# A nanobody against a bacterial DUF2007 domain, swap by swap

The surface covered by this nanobody was a largely helical face of a bacterial DUF2007 domain-containing protein. One helix offered valine, leucine and isoleucine among charged side chains, while a second, near the C-terminus, added leucine, asparagine and methionine.

Target sequence: MSDDKYEKIVTLNNEVEARLLESILRESNIPCFLKSYHDSAYDGLWQSQMGWGHVEAPSEYKEEILRLYKNMRNAK

Starting nanobody: EVQLVESGGGLVQAGGSLRLFCAASGFTISRYIMAWLRQAPGKRREWVALIDKNGETFYADSVKDRFTISRDNAKNTVSLQMNSLKPEDTAIYFCARAASRGELLWGQGTQVTVSS

The predicted pose of the binder on its target:
Amino acid sequence: MSDDKYEKIVTLNNEVEARLLESILRESNIPCFLKSYHDSAYDGLWQSQMGWGHVEAPSEYKEEILRLYKNMRNAK
Amino acid sequence: EVQLVESGGGLVQAGGSLRLFCAASGFTISRYIMAWLRQAPGKRREWVALIDKNGETFYADSVKDRFTISRDNAKNTVSLQMNSLKPEDTAIYFCARAASRGELLWGQGTQVTVSS
């Protein structure tokens, strides 16, 4: 695996949104992984205010992921 | 023509149940990730349930253990069984097909209204 720098790209509101975005990215051959706030020590405090978690991916894909996320939210 | 048409919405008392249906035409649902989302007046859209190509399901915490998404490949339909309904479940419910590049197909929606 390359040692590309991974960064937080976008925060996701629930697991369904997260799984949907993950699937879109994998079909587009964009490496990524999900981080859930539900599995952290802060779980109870964050669920009502912070959303489900976020996507991490190499920095070079940031703009494309943001575009795909916008498309996912703007149904045609 | 590729379409999704939702049905089964209506008025129901709190604690009641409804089953929503999503009929797909122009494509085979088993080849896609299918999902339900909802939008209440003045609220952001919320993804509530998803079924992937392998039949694995995921739910928002707000509906977990009350809603069940399922797929009938023979009828080319997706359904959402909604039990123990609450007034906060009141919304227009949309069925969606996920596609590459983040493009979604969704229908006109079906209204669900839960009275207290």
């Amino acid at each position: 695996m390359s040692d590309d720098k991974y960064e937080k790209i976008v925060t996701l509101n629930n697991e369904v949104e997260a799984r949907l975005l993950e699937s879109i990215l994998r079909e587009s051959n964009i490496p990524c992984f999900l981080k859930s706030y539900h599995d952290s020590a802060y779980d109870g405090l964050w669920q009502s205010q912070m959303g489900w978690g976020h996507v991490e991916a190499p920095s070079e894909y940031k703009e494309e992921i943001l575009r795909l996320y916008k498309n996912m939210r703007n149904a045609k | 023509e590729v379409q999704l048409v939702e049905s089964g919405g209506g008025l129901v008392q709190a604690g009641g149940s409804l089953r929503l249906f999503c009929a797909a035409s122009g494509f085979t649902i088993s080849r896609y990730i299918m999902a339900w989302l909802r939008q209440a007046p003045g609220k952001r859209r919320e993804w509530v349930a998803l079924i992937d190509k392998n039949g694995e399901t995921f739910y928002a915490d707000s509906v977990k253990d009350r809603f069940t998404i399922s797929r009938d490949n023979a009828k080319n339909t997706v359904s959402l069984q909604m039990n123990s309904l609450k007034p906060e479940d009141t919304a227009i419910y949309f069925c969606a097909r996920a596609a590459s590049r983040g493009e979604l197909l969704w229908g006109q929606g079906t209204q669900v209204t839960v009275s207290s």

None of these nanobodies was made or assayed, so every structure and binding effect is a prediction. Numbering is sequential along each chain and follows no antibody scheme.

At the start, the binder's framework Trp47 lay against target Val16, Glu17 and Leu20 and made a backbone hydrogen bond to target Asn14. In CDR2, the second of the binder's three variable loops, Leu50 covered target Val16, Arg19 and Leu20, Phe58 met target Glu15 and Arg19, and Lys53 formed a salt bridge with target Glu27. Each mutant was built on and compared with the reference, meaning the best design so far.

## R101N

With R101N in CDR3, the mutant scored above the starting design and became the reference. Binder Arg101 had only grazed target Ile24, Ser28, Leu68 and Asn71, whereas Asn101 made a backbone hydrogen bond to that asparagine. Binder Ile33 and Ala98 also settled onto target Leu20. The shorter, neutral side chain may have let the loop seat more closely.

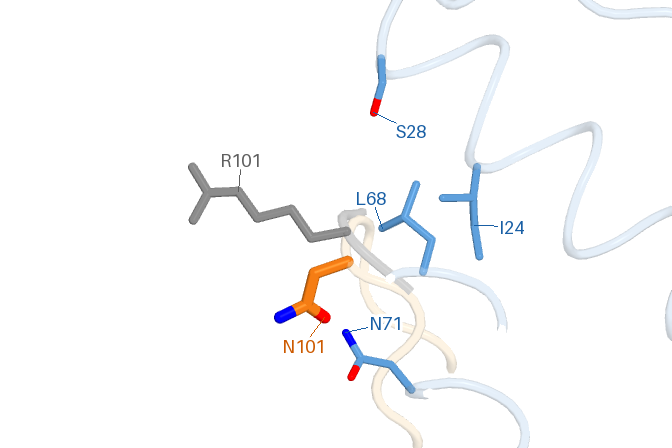
R101N, with the old side chain in gray, the new one in orange, and target Ile24, Ser28, Leu68 and Asn71 in blue. Here and below, any dashes link polar atoms that lie close in one sampled model; the description keeps to bonds found in a majority of the models.

## R31S

The CDR1 swap R31S left predicted binding about the same and was not kept. Neither arginine nor serine held a lasting contact with the target, which probably explains why removing the charge mattered so little.

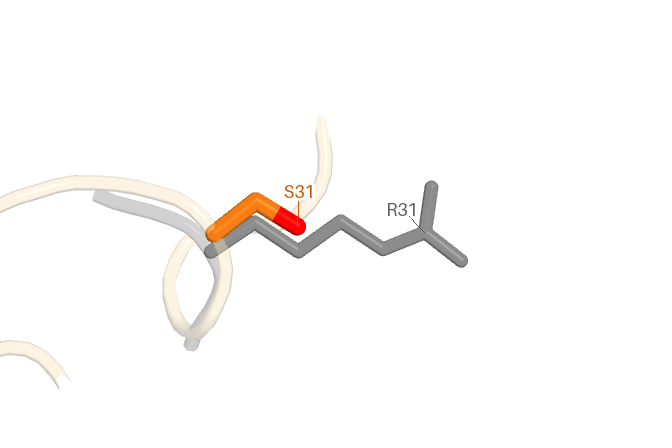
R31S, with no target residue near enough to draw.

## E103M/L104G

E103M/L104G weakened the modelled interaction. Binder Glu103 had rested against target Asn71, which methionine scarcely reached, and glycine gave up the contact between binder Leu104 and target Ala75. Glycine both removes a side chain and loosens the backbone, but either swap could have caused the decline.

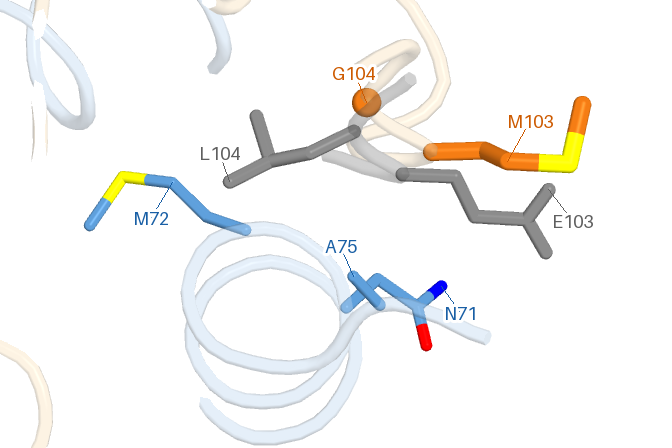
E103M/L104G beside target Asn71, Met72 and Ala75.

## N101K

The N101K mutant was predicted to bind more weakly. Lysine lost the backbone hydrogen bond to target Asn71 and merely brushed target Ser28, Arg67 and Leu68, while binder Ile33 and Ala98 came off target Leu20. This echoed the original arginine, suggesting that long, positive side chains suited the position less than asparagine did.

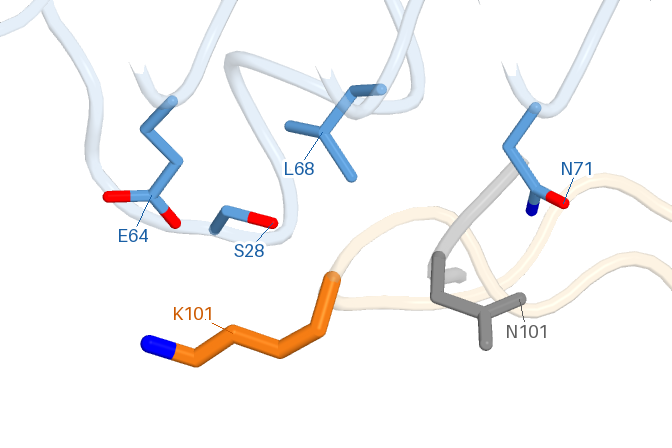
N101K among target Ser28, Glu64, Leu68 and Asn71.

## A99L/L104F

Together, A99L and L104F scored below the reference. Binder Leu99 found no stable partner, although Phe104 reached target Leu20 and Met72 as well as Ala75. Elsewhere, binder Ile33 left target Leu20 and binder Trp47 left target Glu17. The added bulk may have won its contacts by disturbing existing ones.

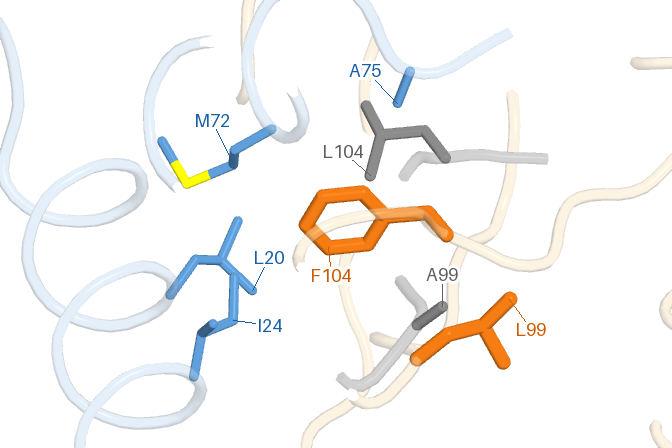
A99L/L104F with target Leu20, Ile24, Met72 and Ala75.

## L50V/F58L

The CDR2 pair L50V/F58L scored far below the reference. Binder Leu50 had covered target Val16 and Leu20, and binder Phe58 had lain against target Arg19. The mutant could not be placed reliably, so its contacts were unknown. Shrinking two hydrophobic side chains at once plausibly left this helix poorly covered.

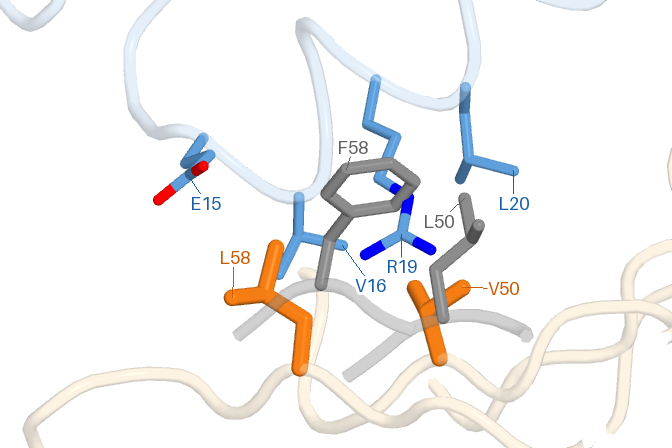
L50V/F58L near target Glu15, Val16, Arg19 and Leu20.

## L50I/Y59P/S100D

The modelled interaction got weaker with L50I/Y59P/S100D. Binder Ile50 added contact with target Arg19, but binder Asp100 brought a negative charge close to target Glu27. The hydrogen bond from binder Trp47 to target Asn14 disappeared, as did a salt bridge from binder Lys64 to target Glu15. Repulsion, isoleucine's shape and proline's constrained backbone were all possible causes.

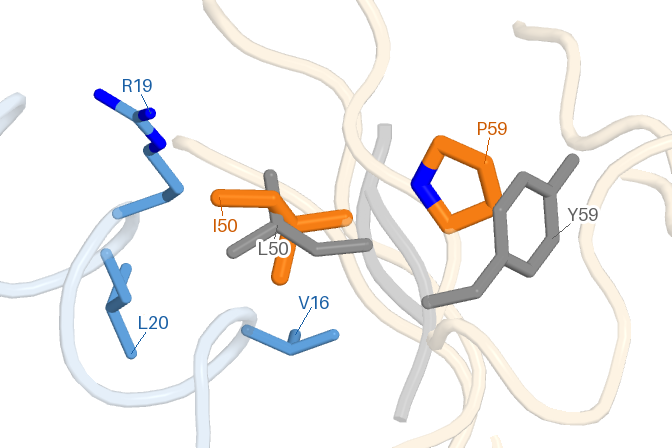
L50I and Y59P beside target Val16, Arg19 and Leu20.

## A98M/A99M/N101K

For A98M/A99M/N101K, the prediction was weaker binding. Binder Met98 reached target Ile24 as well as Leu20, while binder Met99 held no contact. This time binder Lys101 kept the backbone hydrogen bond to target Asn71 and leaned on target Leu68. However, binder Glu103 left target Asn71 and binder Lys64 lost its salt bridge, which may have outweighed the gains.

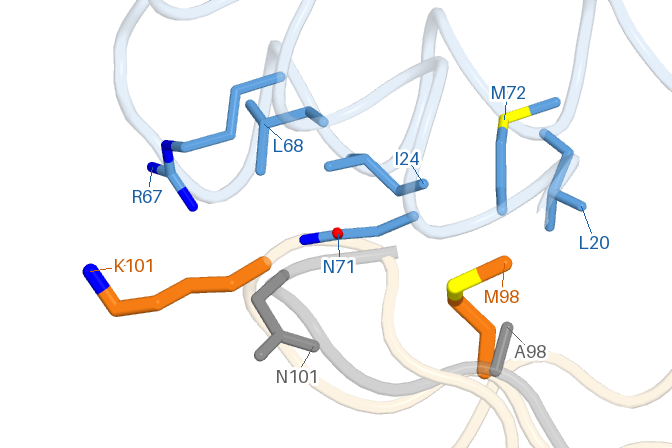
A98M and N101K with target Leu20, Ile24, Leu68 and Asn71.

## I33H/G102A

I33H/G102A strengthened the modelled interaction, and both swaps were carried forward. In CDR1, His33 kept isoleucine's contact with target Leu20 and added a hydrogen bond to target Glu27. Histidine's flat ring and polar nitrogens plausibly suited this border between hydrophobic and acidic surface. Binder Ala102 rested on target Leu68, whereas glycine had made a backbone-to-backbone hydrogen bond with target Met72. This mutant alone could not separate the two effects.

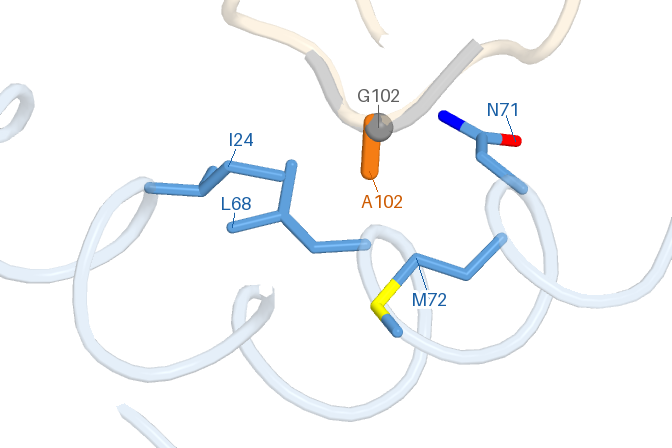
G102A among target Ile24, Leu68, Asn71 and Met72.

## L50I

On its own, L50I scored below the new reference. Isoleucine kept leucine's contacts with target Arg19 and Leu20 and added target Val16, so the contacts did not explain the loss. Its branch sits nearer the backbone and may have fitted less comfortably.

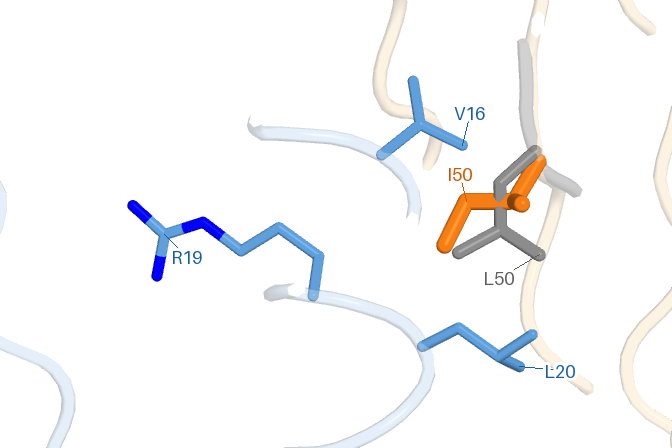
L50I against target Val16, Arg19 and Leu20.

## E103W

E103W made no appreciable difference to predicted binding, and the reference stood. Binder Glu103 had touched target Asn71, and tryptophan extended to target Asn74 and Lys76 too. Chain ends are often mobile, so covering this one may have been worth little.

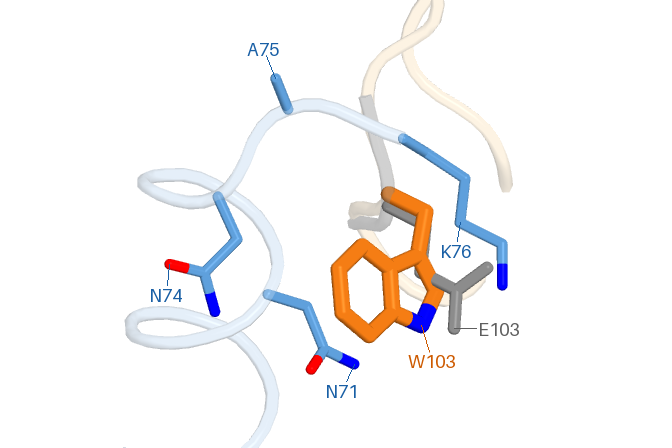
E103W alongside target Asn71, Asn74, Ala75 and Lys76.

## I29V/D52T/F58Y

The I29V/D52T/F58Y mutant was predicted to bind more tightly and became the reference. Binder position 29 remained out of contact, Thr52 skimmed target Ser23 as aspartate had, and binder Tyr58 preserved the ring's contact with target Arg19. Aromatic rings often pair well with arginine, but these unchanged contacts neither explained the gain nor singled out a swap.

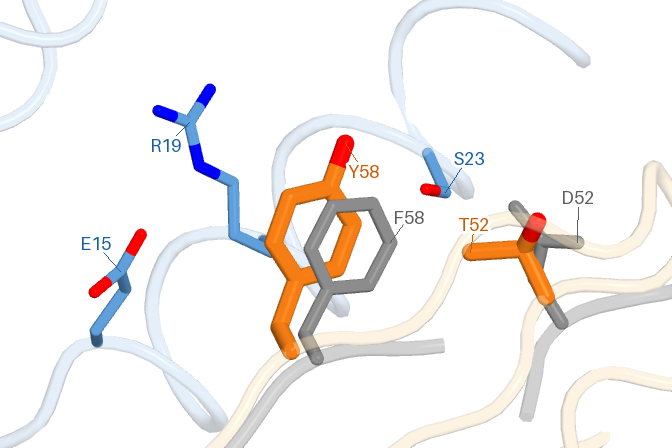
D52T and F58Y near target Glu15, Arg19 and Ser23.

## K53H/L104Y

With K53H/L104Y, the modelled interaction became much weaker. Histidine, shorter than lysine and usually neutral, lost the salt bridge to target Glu27. Binder Tyr104 spread from target Met72 onto Asn71 and Ala75, but two backbone hydrogen bonds in the reference vanished: binder Asn101 to target Asn71, and binder Ala102 to target Met72. Both the lost charge pair and a displaced CDR3 may have contributed.

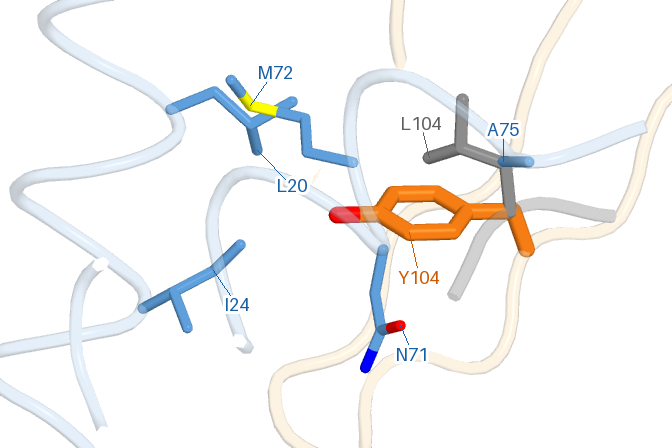
L104Y with target Leu20, Ile24, Asn71, Met72 and Ala75.

## Y58Q/S100V/A102N

Y58Q/S100V/A102N scored far below the reference, and no trustworthy binding arrangement emerged. The swaps removed the ring lying on target Arg19, replaced a lightly engaged serine, and enlarged the residue tucked against target Leu68 and Met72. Lost packing or crowding was plausible, but neither could be confirmed.

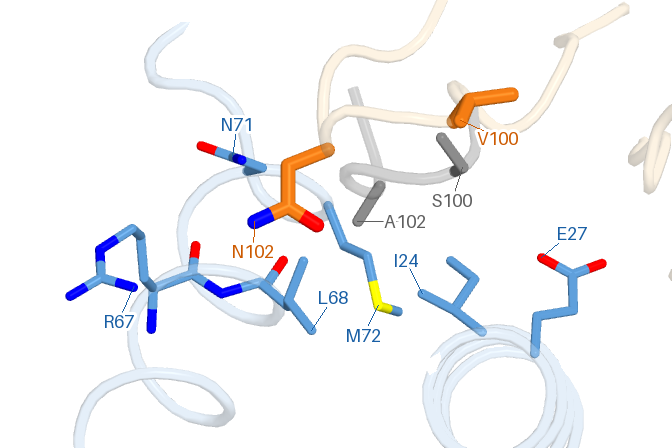
S100V and A102N overlaid on the reference's pose, with target Ile24, Glu27, Leu68 and Met72.

## A102G

The reversal A102G scored about level with the reference, so alanine stayed. Glycine lost the contact with target Leu68 but kept the backbone hydrogen bond with target Met72. The methyl group thus seemed dispensable, pointing to binder His33 as the likelier source of the earlier I33H/G102A gain.

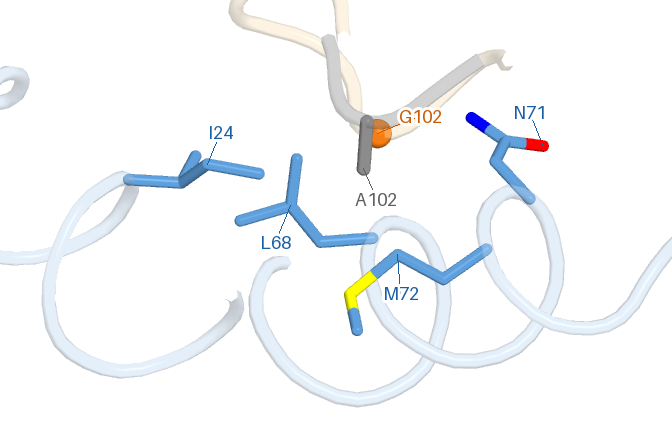
A102G beside target Ile24, Leu68, Asn71 and Met72.

## L50Y/K53D

The L50Y/K53D mutant was predicted to bind far more weakly. Binder Tyr50 gained contact with target Val16 and a hydrogen bond to target Ser23, but binder Asp53 lost touch with the target, and the backbone bond to target Met72 broke. Replacing the positive partner of target Glu27 with another acid was a likely cost, although tyrosine's bulk could have added to it.

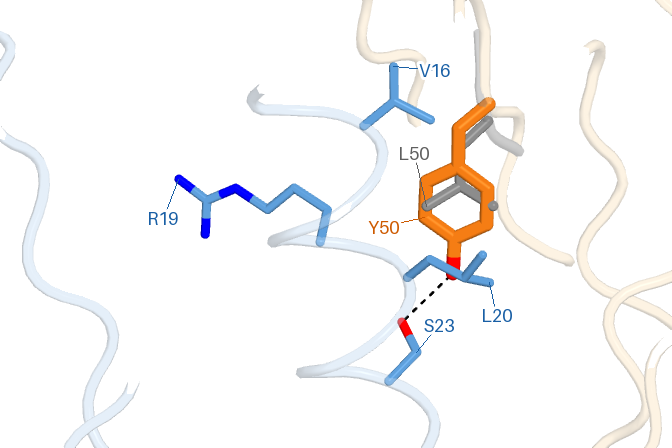
L50Y against target Val16, Arg19, Leu20 and Ser23.

## L50N/Y58F/Y59D

Combining L50N, Y58F and Y59D gave a mutant that scored far below the reference and could not be positioned with confidence. Phenylalanine at binder position 58 had served in earlier references, and binder Tyr59 had only grazed the target. Putting polar asparagine against target Leu20 was therefore a natural suspect, though the new aspartate might also have repelled target Glu15.

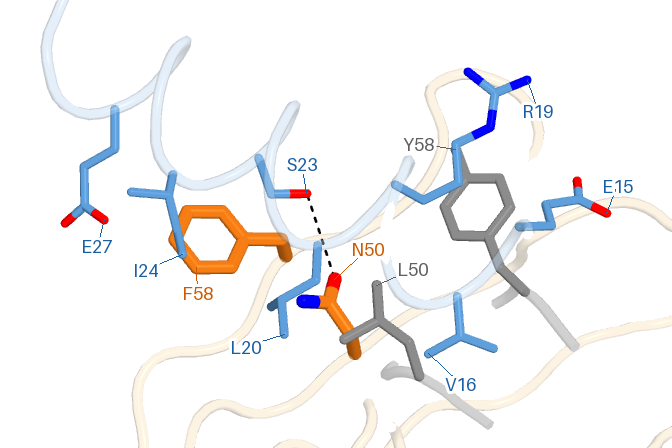
L50N and Y58F near target Glu15, Val16, Arg19 and Leu20.

## H33F/L50F/S100N

H33F/L50F/S100N made the modelled interaction weaker. Both phenylalanines touched more of the helix, with binder Phe33 adding target Ile24 and binder Phe50 adding target Val16 and Ser23. Binder Asn100 stayed peripheral. Phenylalanine could not reproduce histidine's hydrogen bond to target Glu27, one possible reason the broader coverage did not pay.

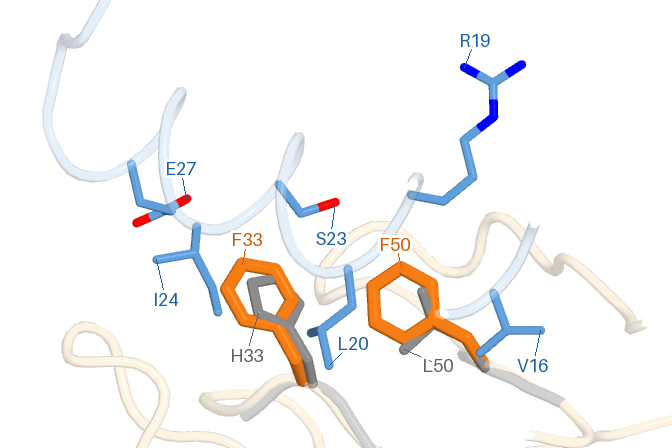
H33F and L50F with target Val16, Arg19, Leu20, Ser23, Ile24 and Glu27.

## Y59N

After Y59N, predicted binding was essentially unchanged, and the swap was not retained. Tyrosine and asparagine both made only glancing contact with target Glu15 and Val16, suggesting that this ring contributed little to the interface.

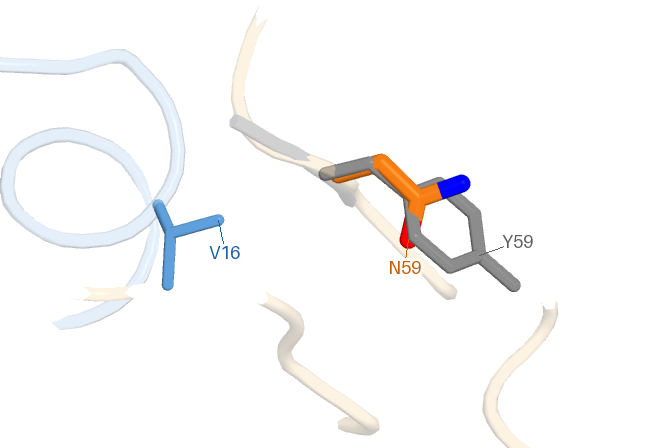
Y59N beside target Val16.

## The final design

The best design overall carried I29V/I33H/D52T/F58Y/R101N/G102A. It scored far above the starting nanobody, and its interface was predicted with moderate confidence.

Final sequence: EVQLVESGGGLVQAGGSLRLFCAASGFTVSRYHMAWLRQAPGKRREWVALITKNGETYYADSVKDRFTISRDNAKNTVSLQMNSLKPEDTAIYFCARAASNAELLWGQGTQVTVSS

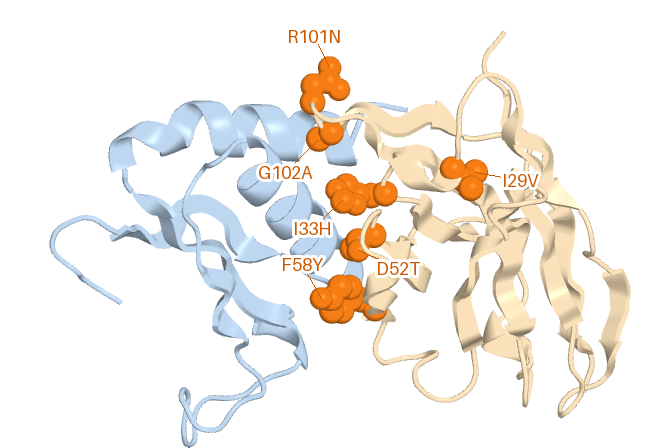
The final complex, with the target in pale blue, the binder in pale orange, and side chains that differ from the start as orange spheres.

## What this target wants from a binder

Along the target helix bearing Arg19 and Leu20, the predictions favored leucine at binder position 50 and an aromatic ring at 58, beside Trp47, which was never varied. Every mutant replacing Leu50 scored lower, although only isoleucine was tried alone. At target Glu27, they favored polar partners: histidine at binder position 33 for a hydrogen bond and lysine at 53 for a salt bridge. The evidence for both came from combined swaps.

Against target Asn71 and Met72, the favored CDR3 made backbone hydrogen bonds, with asparagine at binder position 101, alanine or glycine at 102, and leucine packing at 104. The single swaps tried at binder positions 31, 59 and 103 made little difference.

The predictions argued against arginine or lysine at binder position 101. Less directly, they disfavored acids at binder positions 53 and 100, near target Glu27, as well as larger side chains at 98 and 99 and glycine or aromatic rings at 104. Bigger side chains repeatedly touched more of the target without improving predicted binding, so a close fit with matched polar partners appeared to matter more than reach.